# Editing a minibinder against an Actinomycetota nitroreductase domain-containing protein

The starting design was a 94-residue minibinder that laid its second and third helices against a nitroreductase domain-containing protein from Actinomycetota.

Target: MVGPWLKALSSSALASKSVNFADIVRSRRMSRSFSDQAVDPAVVTSCIDLATRAPSAGKSQGWHVLVLENESTQRYWDVALSPERREGFAFPLLLQAPVIVISMCDPTAYLERYSEPDKKATGLGESLEKWPAPYWTIDASFATMTFLLALQDVKLGALFFAHSNEAGLRQEFNIPDHIEILGTIAIGHEAAGPKPQGRSAKRVRRSVESVIHQKNW

Starting binder: MEELLEKVERLMRRNPEIDYAKRAVGMEKSLRKAKRSSPVTKAWILRKSFRVQMELIATEEEAEEALEKAAKMSDDELFELLEEMLERMREIGE

Modelled complex:
Amino acid sequence: MVGPWLKALSSSALASKSVNFADIVRSRRMSRSFSDQAVDPAVVTSCIDLATRAPSAGKSQGWHVLVLENESTQRYWDVALSPERREGFAFPLLLQAPVIVISMCDPTAYLERYSEPDKKATGLGESLEKWPAPYWTIDASFATMTFLLALQDVKLGALFFAHSNEAGLRQEFNIPDHIEILGTIAIGHEAAGPKPQGRSAKRVRRSVESVIHQKNW
Amino acid sequence: MEELLEKVERLMRRNPEIDYAKRAVGMEKSLRKAKRSSPVTKAWILRKSFRVQMELIATEEEAEEALEKAAKMSDDELFELLEEMLERMREIGE
């Protein structure tokens, strides 16, 4: 007989807690085929909230998202996928994703943060060109990857892909000029049946030994 | 500055399909932030905003030429230019 705690958790809550982090990482894939099943906005918001835990240089917190749900997703496709490209589009069930998230970053947050008294001596608040790497993009990618893992943990499929027609997206969604767009995330429940794969799916993963350089290159 | 503004207006009129009223919203948000920002942040926003506009309405060669001219302008002059452009966008967008 299980204890009272396990009895209270015998439902779907216990099932969702049985998946460990390594299983989430290994099972996450880019999903290109979605059913029309609705996605609870609160679940997406919870995944975004988790993603804001991602680190950023100085806690500059430059990551931003635009969330489009249901009928609003069509506004994205109307801008990002021209009528010519829609004909013969390789992944028609991608267009069915009920949620679109545009991942963005604010580089000015880094200038502002590094002009504060505790960071001013670094000189990094004086110019974005002084940074050794584009940490506004790097840090927003940390948040984006955390978001993708959070979505996997709640059994939502996602595809992160490069946006097209950036100028059109800025106009349609009133995105300020100083905000940089990283890309787009389509989110939904995966469709039943065969799962279409991208061209890179058959590419063999590198061995860990080829990634690690001990002591020297 | 007046020569560059006239060039930008011609490029905008060459692209009449662009919804300049919607375009103006995003530019205005950035100009408002630039106005309340430190000189370093303001300078970056103004140069970025001008580049975004030129990439929208011009070829790569035309945009680079315009950016070179804008680089010779002070931040105050460029801010004034962008405000004038914003007014023209609203007029064209009706």
């Amino acid at each position: 007989m299980v204890g009272p705690w396990l009895k209270a958790l015998s439902s779907s809550a216990l099932a969702s807690k049985s998946v460990n982090f390594a299983d989430i990482v290994r099972s996450r894939r880019m999903s290109r085929s979605f059913s029309d099943q609705a996605v609870d906005p609160a679940v997406v918001t919870s995944c975004i909230d988790l993603a804001t835990r991602a680190p950023s240089a100085g806690k500059s917190q430059g990551w931003h998202v635009l969330v489009l749900e249901n009928e609003s997703t069509q506004r994205y496709w109307d801008v990002a996928l021209s009528p010519e490209r829609r004909e013969g589009f390789a992944f028609p069930l991608l267009l069915q994703a009920p949620v679109i998230v545009i991942s963005m970053c604010d580089p000015t947050a880094y200038l502002e943060r590094y002009s504060e008294p505790d960071k001013k001596a670094t000189g990094l608040g004086e110019s974005l060109e002084k940074w050794p790497a584009p940490y506004w993009t790097i840090d927003a990618s940390f948040a984006t990857m955390t978001f993708l893992l959070a979505l996997q943990d709640v059994k939502l499929g996602a595809l992160f892909f490069a946006h097209s027609n950036e100028a059109g997206l800025r106009q349609e969604f009133n995105i300020p000029d100083h905000i940089e767009i990283l890309g787009t995330i389509a989110i939904g429940h995966e469709a039943a049946g065969p799962k279409p794969q991208g061209r890179s799916a058959k590419r063999v993963r590198r061995s860990v030994e080829s990634v690690i350089h001990q002591k020297n290159w | 500055m007046e020569e560059l503004l006239e060039k930008v207006e011609r490029l905008m009129r060459r692209n009449p399909e662009i919804d300049y009223a919607k375009r103006a919203v995003g530019m205005e948000k950035s100009l408002r932030k630039a106005k309340r920002s430190s000189p370093v942040t303001k300078a970056w926003i103004l140069r970025k905003s001008f580049r975004v506009q030129m990439e929208l309405i011009a070829t790569e060669e035309e945009a680079e030429e315009a950016l070179e001219k804008a680089a010779k302008m002070s931040d105050d002059e460029l801010f004034e230019l962008l405000e004038e452009m914003l007014e023209r966008m609203r007029e064209i967008g009706e």

Binder Arg23, Ser30 and Ser49 gathered around a target loop bearing Asp177 and His178, while binder Trp44 rested against target Pro107, Thr108, Leu111, Leu128 and His178. All structures and binding outcomes were computer predictions, with nothing measured. Each variant was compared with the parent sequence, the best design up to that point.

## S49N/V52R

Predicted binding was far weaker with S49N/V52R. Binder Ser49 had hydrogen-bonded to target Asp177, and binder Val52 had leaned on the same residue. Two larger side chains may have crowded it, but the variant could not be placed reliably.

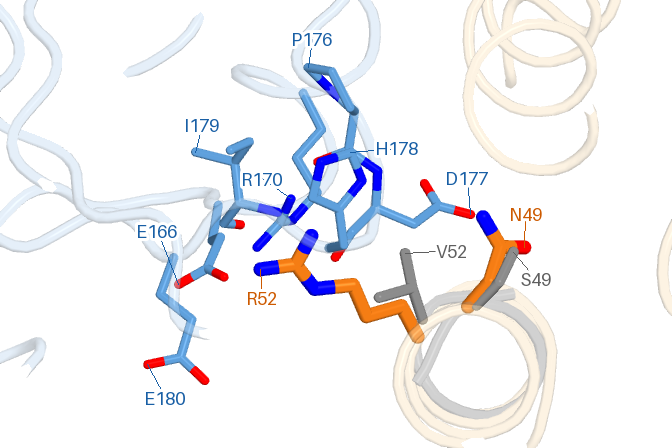
S49N/V52R overlaid on the parent's pose near target Glu166, Arg170 and Asp177, with old side chains gray, new ones orange and target residues blue. The close-ups each come from a single predicted structure, whose polar contacts are dashed; some don't hold up in repeat predictions, and the text doesn't count them.

## S30H/K48R

S30H/K48R was predicted to destabilize the complex severely. Binder Ser30 had hydrogen-bonded to the target backbone at Asp177 and His178, and to the His178 side chain; binder Lys48 had paired with target Glu180. Arginine preserved the charge, making the lost serine the likelier cause, although no dependable pose emerged.

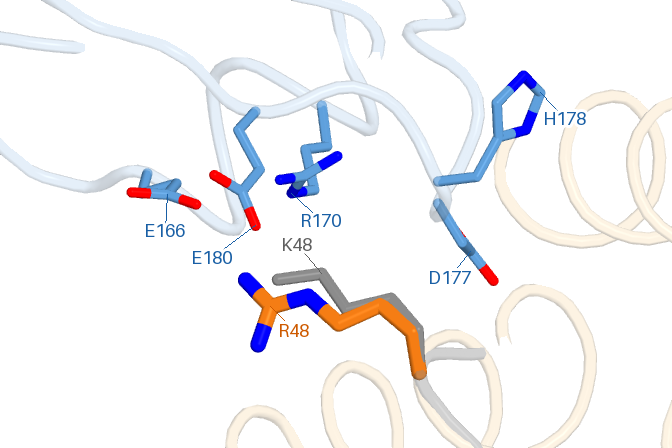
K48R overlaid on the parent's pose, with target Arg170 and Glu180.

## G26H/S30L

With G26H/S30L, predicted affinity fell steeply. Binder Gly26 had grazed the target from Asn174 to Asp177, one helical turn from the hydrogen bonds of binder Ser30. The new arrangement was uncertain, but bulk on this face plausibly held the helix away from the loop.

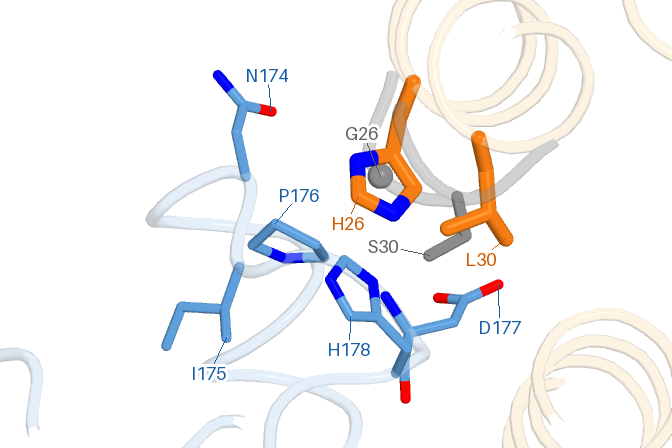
G26H/S30L beside the target loop from Asn174 to His178.

## I45V

I45V left predicted binding essentially unchanged. Binder Ile45 had touched target Thr108 and His178, whereas valine, one carbon smaller, reached only His178. The lost contact apparently mattered little, and the parent sequence was retained.

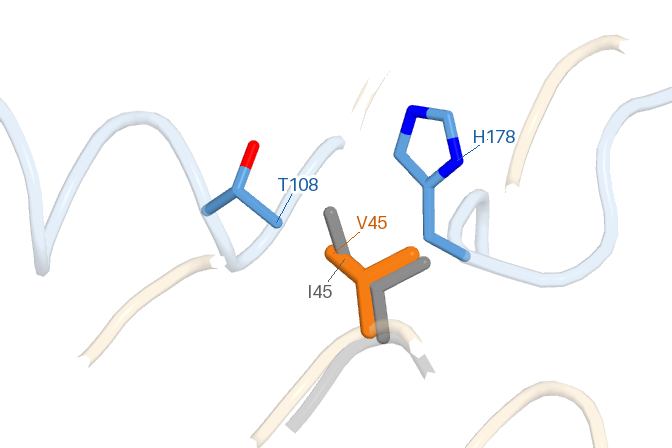
I45V with target Thr108 and His178.

## M27F/K35E

M27F/K35E was predicted to stabilize the complex greatly, and the variant became the parent sequence. Binder position 27 only brushed target Asp177 before and after, and position 35 had no lasting partner, so direct contacts did not explain the gain.

Elsewhere, binder Gln53 gained a hydrogen bond to Asp177, binder Lys48 no longer sat near the like-charged target Arg170, and binder Lys33 left target Thr108. The helices may have settled differently, though neither edit could be credited alone.

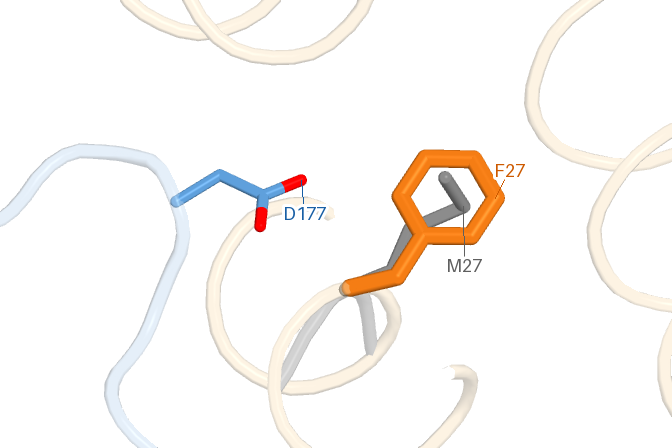
M27F near target Asp177.

## F27Y/T41W

F27Y/T41W made predicted binding much weaker. Binder Thr41 had rested on target Thr108, and binder Phe27 had skimmed Asp177. Tryptophan may have been too bulky, or the tyrosine hydroxyl poorly accommodated; without a trustworthy pose, both remained possible.

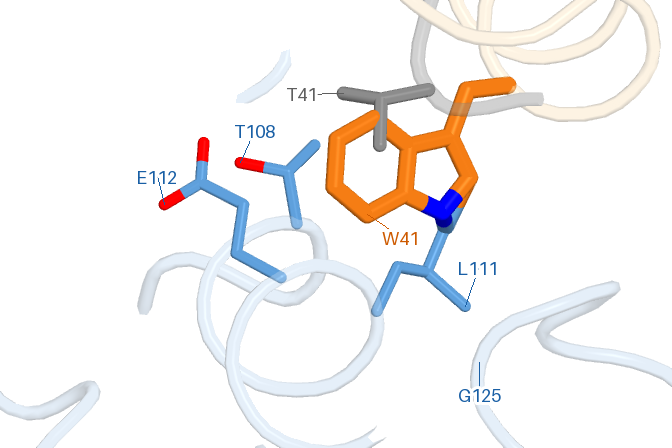
T41W with target Thr108, Leu111 and Glu112.

## S49D

On its own, S49D was predicted to impair binding severely. The hydrogen bond from binder Ser49 to target Asp177 gave way to two neighboring negative charges. Binder Ser30 and Gln53 also lost their hydrogen bonds to that residue, suggesting that repulsion disturbed the surrounding network.

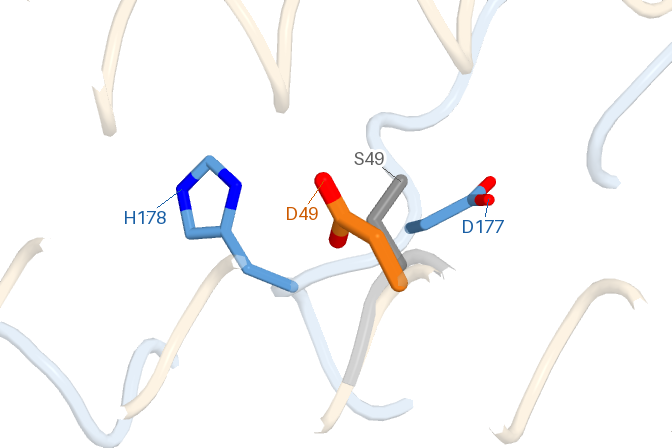
S49D beside target Asp177 and His178.

## K33N

Predicted affinity dropped sharply with K33N. The binder's shorter, neutral asparagine still touched target His178 but lost the salt bridge to Glu112. Binder Ser38 and Thr41 picked up hydrogen bonds to Glu112, apparently too little compensation, since binder Lys48 and Gln53 also lost their links to target Glu180 and Asp177.

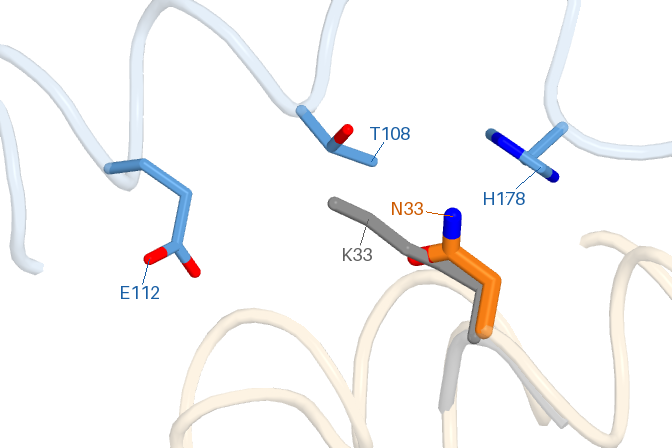
K33N with target Thr108, Glu112 and His178.

## W44F/S49Q

The W44F/S49Q variant had weaker predicted binding. Binder Phe44 kept tryptophan's partners except target His178, and binder Gln49 touched Asp177 without hydrogen-bonding to it. The binder's Lys48 salt bridge and Gln53 hydrogen bond also disappeared. Retaining an aromatic ring may have limited the damage.

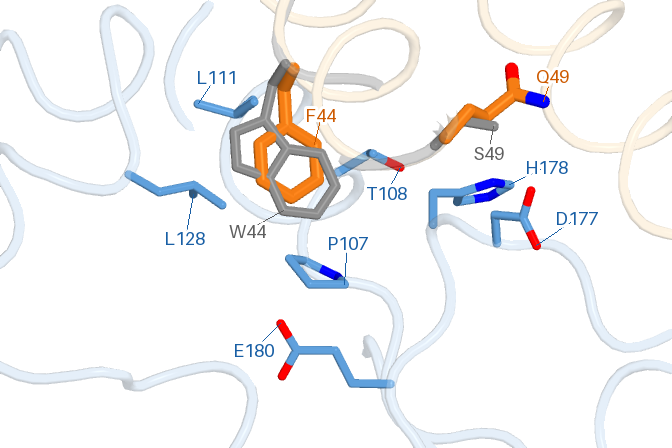
W44F/S49Q with target Pro107, Leu111, Leu128, Asp177 and His178.

## R23E/F27L

R23E/F27L was predicted to destabilize the complex badly. Binder Arg23 had formed a salt bridge with target Asp177, so reversing its charge could have introduced repulsion. Losing the ring of binder Phe27 might also have contributed, and the variant had no reliable placement.

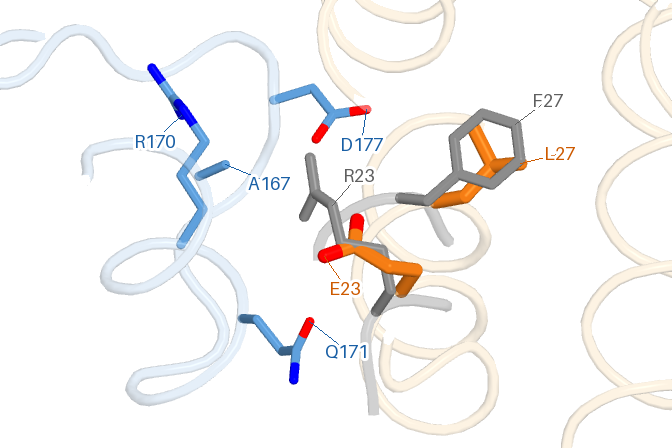
R23E/F27L overlaid on the parent's pose, near target Gln171 and Asp177.

## W44I/I45L

A large fall in predicted affinity followed W44I/I45L. Binder Ile44 reached target Leu111 and Leu128 but gave up Pro107, Thr108 and His178, and binder Val40 lost Leu111. Because binder Leu45 kept that position's partners, the missing tryptophan ring seemed the more probable cause.

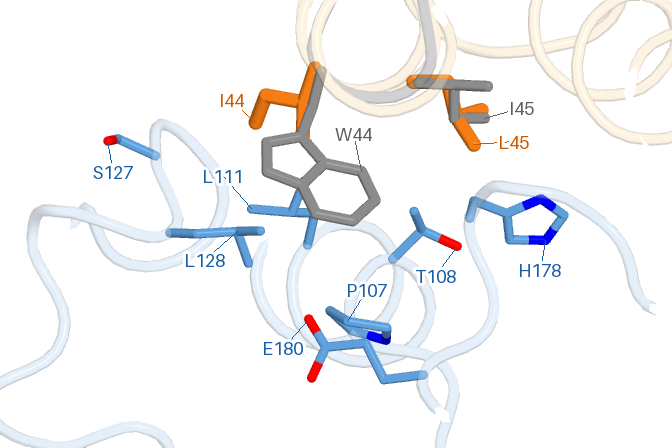
W44I/I45L with target Pro107, Thr108, Leu111, Leu128 and His178.

## R23Y/Q53S

Predicted binding weakened greatly with R23Y/Q53S. The edits removed two binder partners of target Asp177, the charged Arg23 and the hydrogen-bonding Gln53. Serine may have been too short or tyrosine too bulky, but the pose was too uncertain to tell.

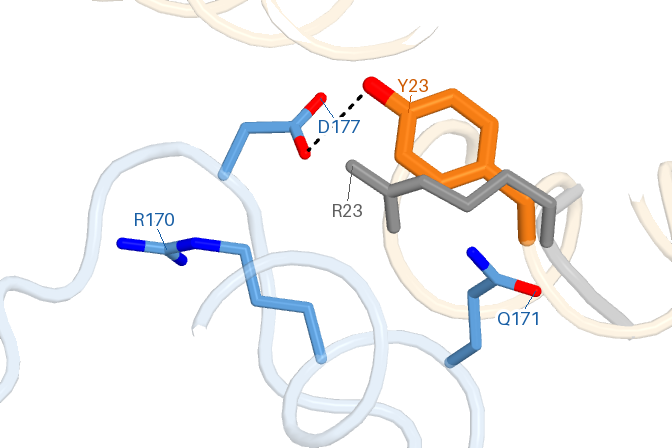
R23Y near target Arg170, Gln171 and Asp177.

## K22I/S30E

K22I/S30E was predicted to impair binding heavily. Binder Ile22 lost the salt bridge to target Glu172. Binder Glu30 still hydrogen-bonded to His178, but brought negative charge beside Asp177. Binder contacts with target Ala167 and Arg170 appeared while Val25 and Lys29 left the target loop, suggesting a less favorable seating.

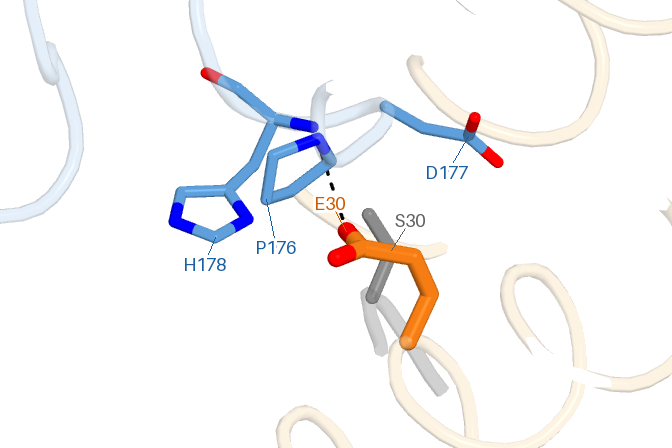
S30E beside target Pro176, Asp177 and His178.

## D19H/K33P

With D19H/K33P, predicted affinity plunged. Binder Asp19, in a loop, had scarcely reached target Gln171, whereas binder Lys33 had paired with Glu112. Proline removed that charge and probably distorted the second helix, although no credible pose was available to show it.

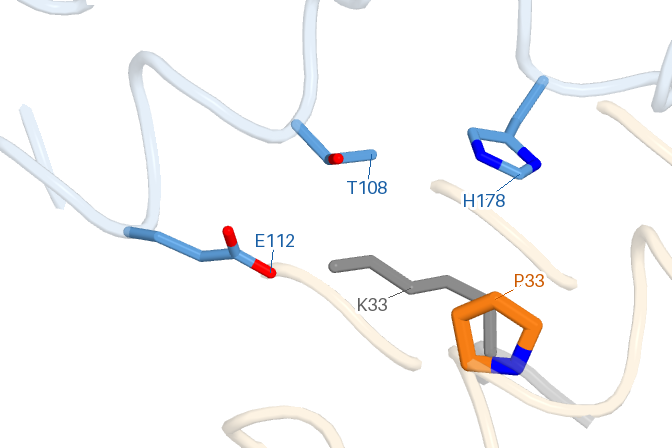
K33P overlaid on the parent's pose, with target Glu112 and His178.

## R23A

R23A was predicted to improve binding and joined M27F/K35E in the parent sequence. Binder Ala23 surrendered the salt bridge to target Asp177 and nestled against Gln171, while binder Gly26 gained a backbone-to-backbone hydrogen bond with Asp177. The small side chain may have let the helix approach more closely, outweighing the lost charge pair.

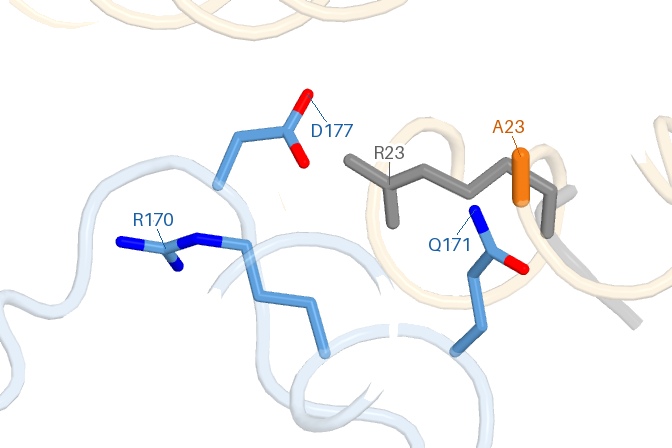
R23A with target Arg170, Gln171 and Asp177.

## S30R/K48R

Predicted binding was far weaker for S30R/K48R. Binder Ser30 had fitted closely against target Asp177 and His178, where a long arginine plausibly lacked room. The variant had no convincing pose, and a cost from altering binder Lys48, the partner of target Glu180, could not be excluded.

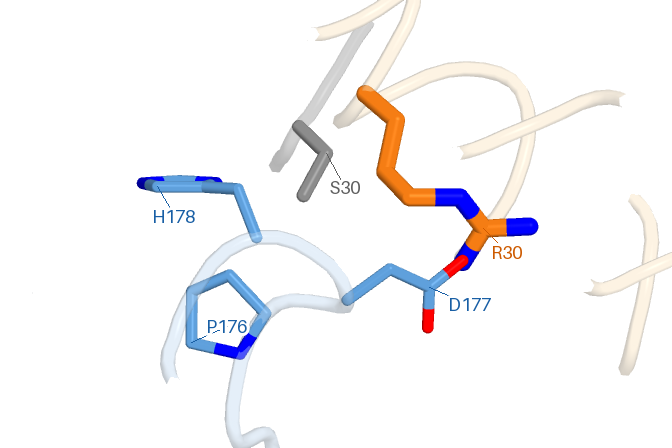
S30R beside target Pro176, Asp177 and His178.

## K48E/V52R

Predicted affinity rose with K48E/V52R, and both edits were kept. Binder Glu48 abandoned the salt bridge to target Glu180, and binder Gly26 lost its backbone hydrogen bond. In exchange, binder Arg52 formed a salt bridge with target Glu166 and hydrogen-bonded to the backbone of Asp177, a residue valine had merely touched.

These gains apparently outweighed both the losses and the nearby positive charge of target Arg170. V52R had fared very poorly alongside S49N in an earlier parent sequence, so that result need not have reflected the arginine itself.

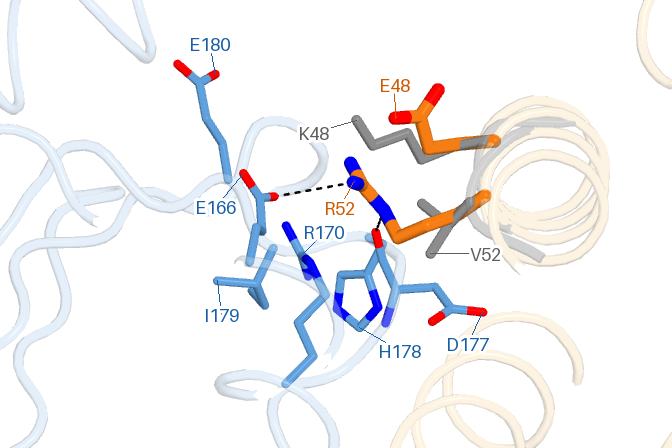
K48E/V52R with target Glu166, Arg170, Asp177 and Glu180.

## The resulting design and what the target favored

The best design carried R23A/M27F/K35E/K48E/V52R. Its predicted binding was far stronger than the starting design's, and its interface was modelled with confidence.

Final binder: MEELLEKVERLMRRNPEIDYAKAAVGFEKSLRKAERSSPVTKAWILRESFRRQMELIATEEEAEEALEKAAKMSDDELFELLEEMLERMREIGE

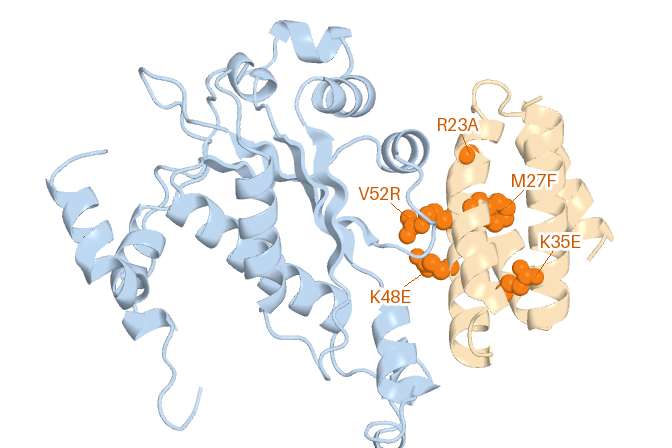
The final complex, with the target pale blue, the binder pale orange and side chains that differ from the start as orange spheres.

The predictions favored a binder that surrounded target Asp177 and His178 with hydrogen-bonding partners: small serines at binder positions 30 and 49, glutamine at 53, and arginine at 52, introduced together with Glu48. They preferred alanine to arginine at binder position 23, and favored Phe27 with Glu35 for reasons that remained unclear.

Next to that polar center, they favored the broad ring of binder Trp44 on the target patch around Pro107, Leu111 and Leu128, with isoleucine or valine at binder position 45. Binder Lys33 supplied a positive partner for target Glu112, as Lys22 did for target Glu172, though only Lys33 was tested alone.

Above all, the predictions argued against negative charge directly beside target Asp177, most clearly at binder position 49. On the less certain evidence of paired edits, they also disfavored larger side chains at binder positions 26, 30, 41 and 49, a smaller one at 44, and proline within the second helix.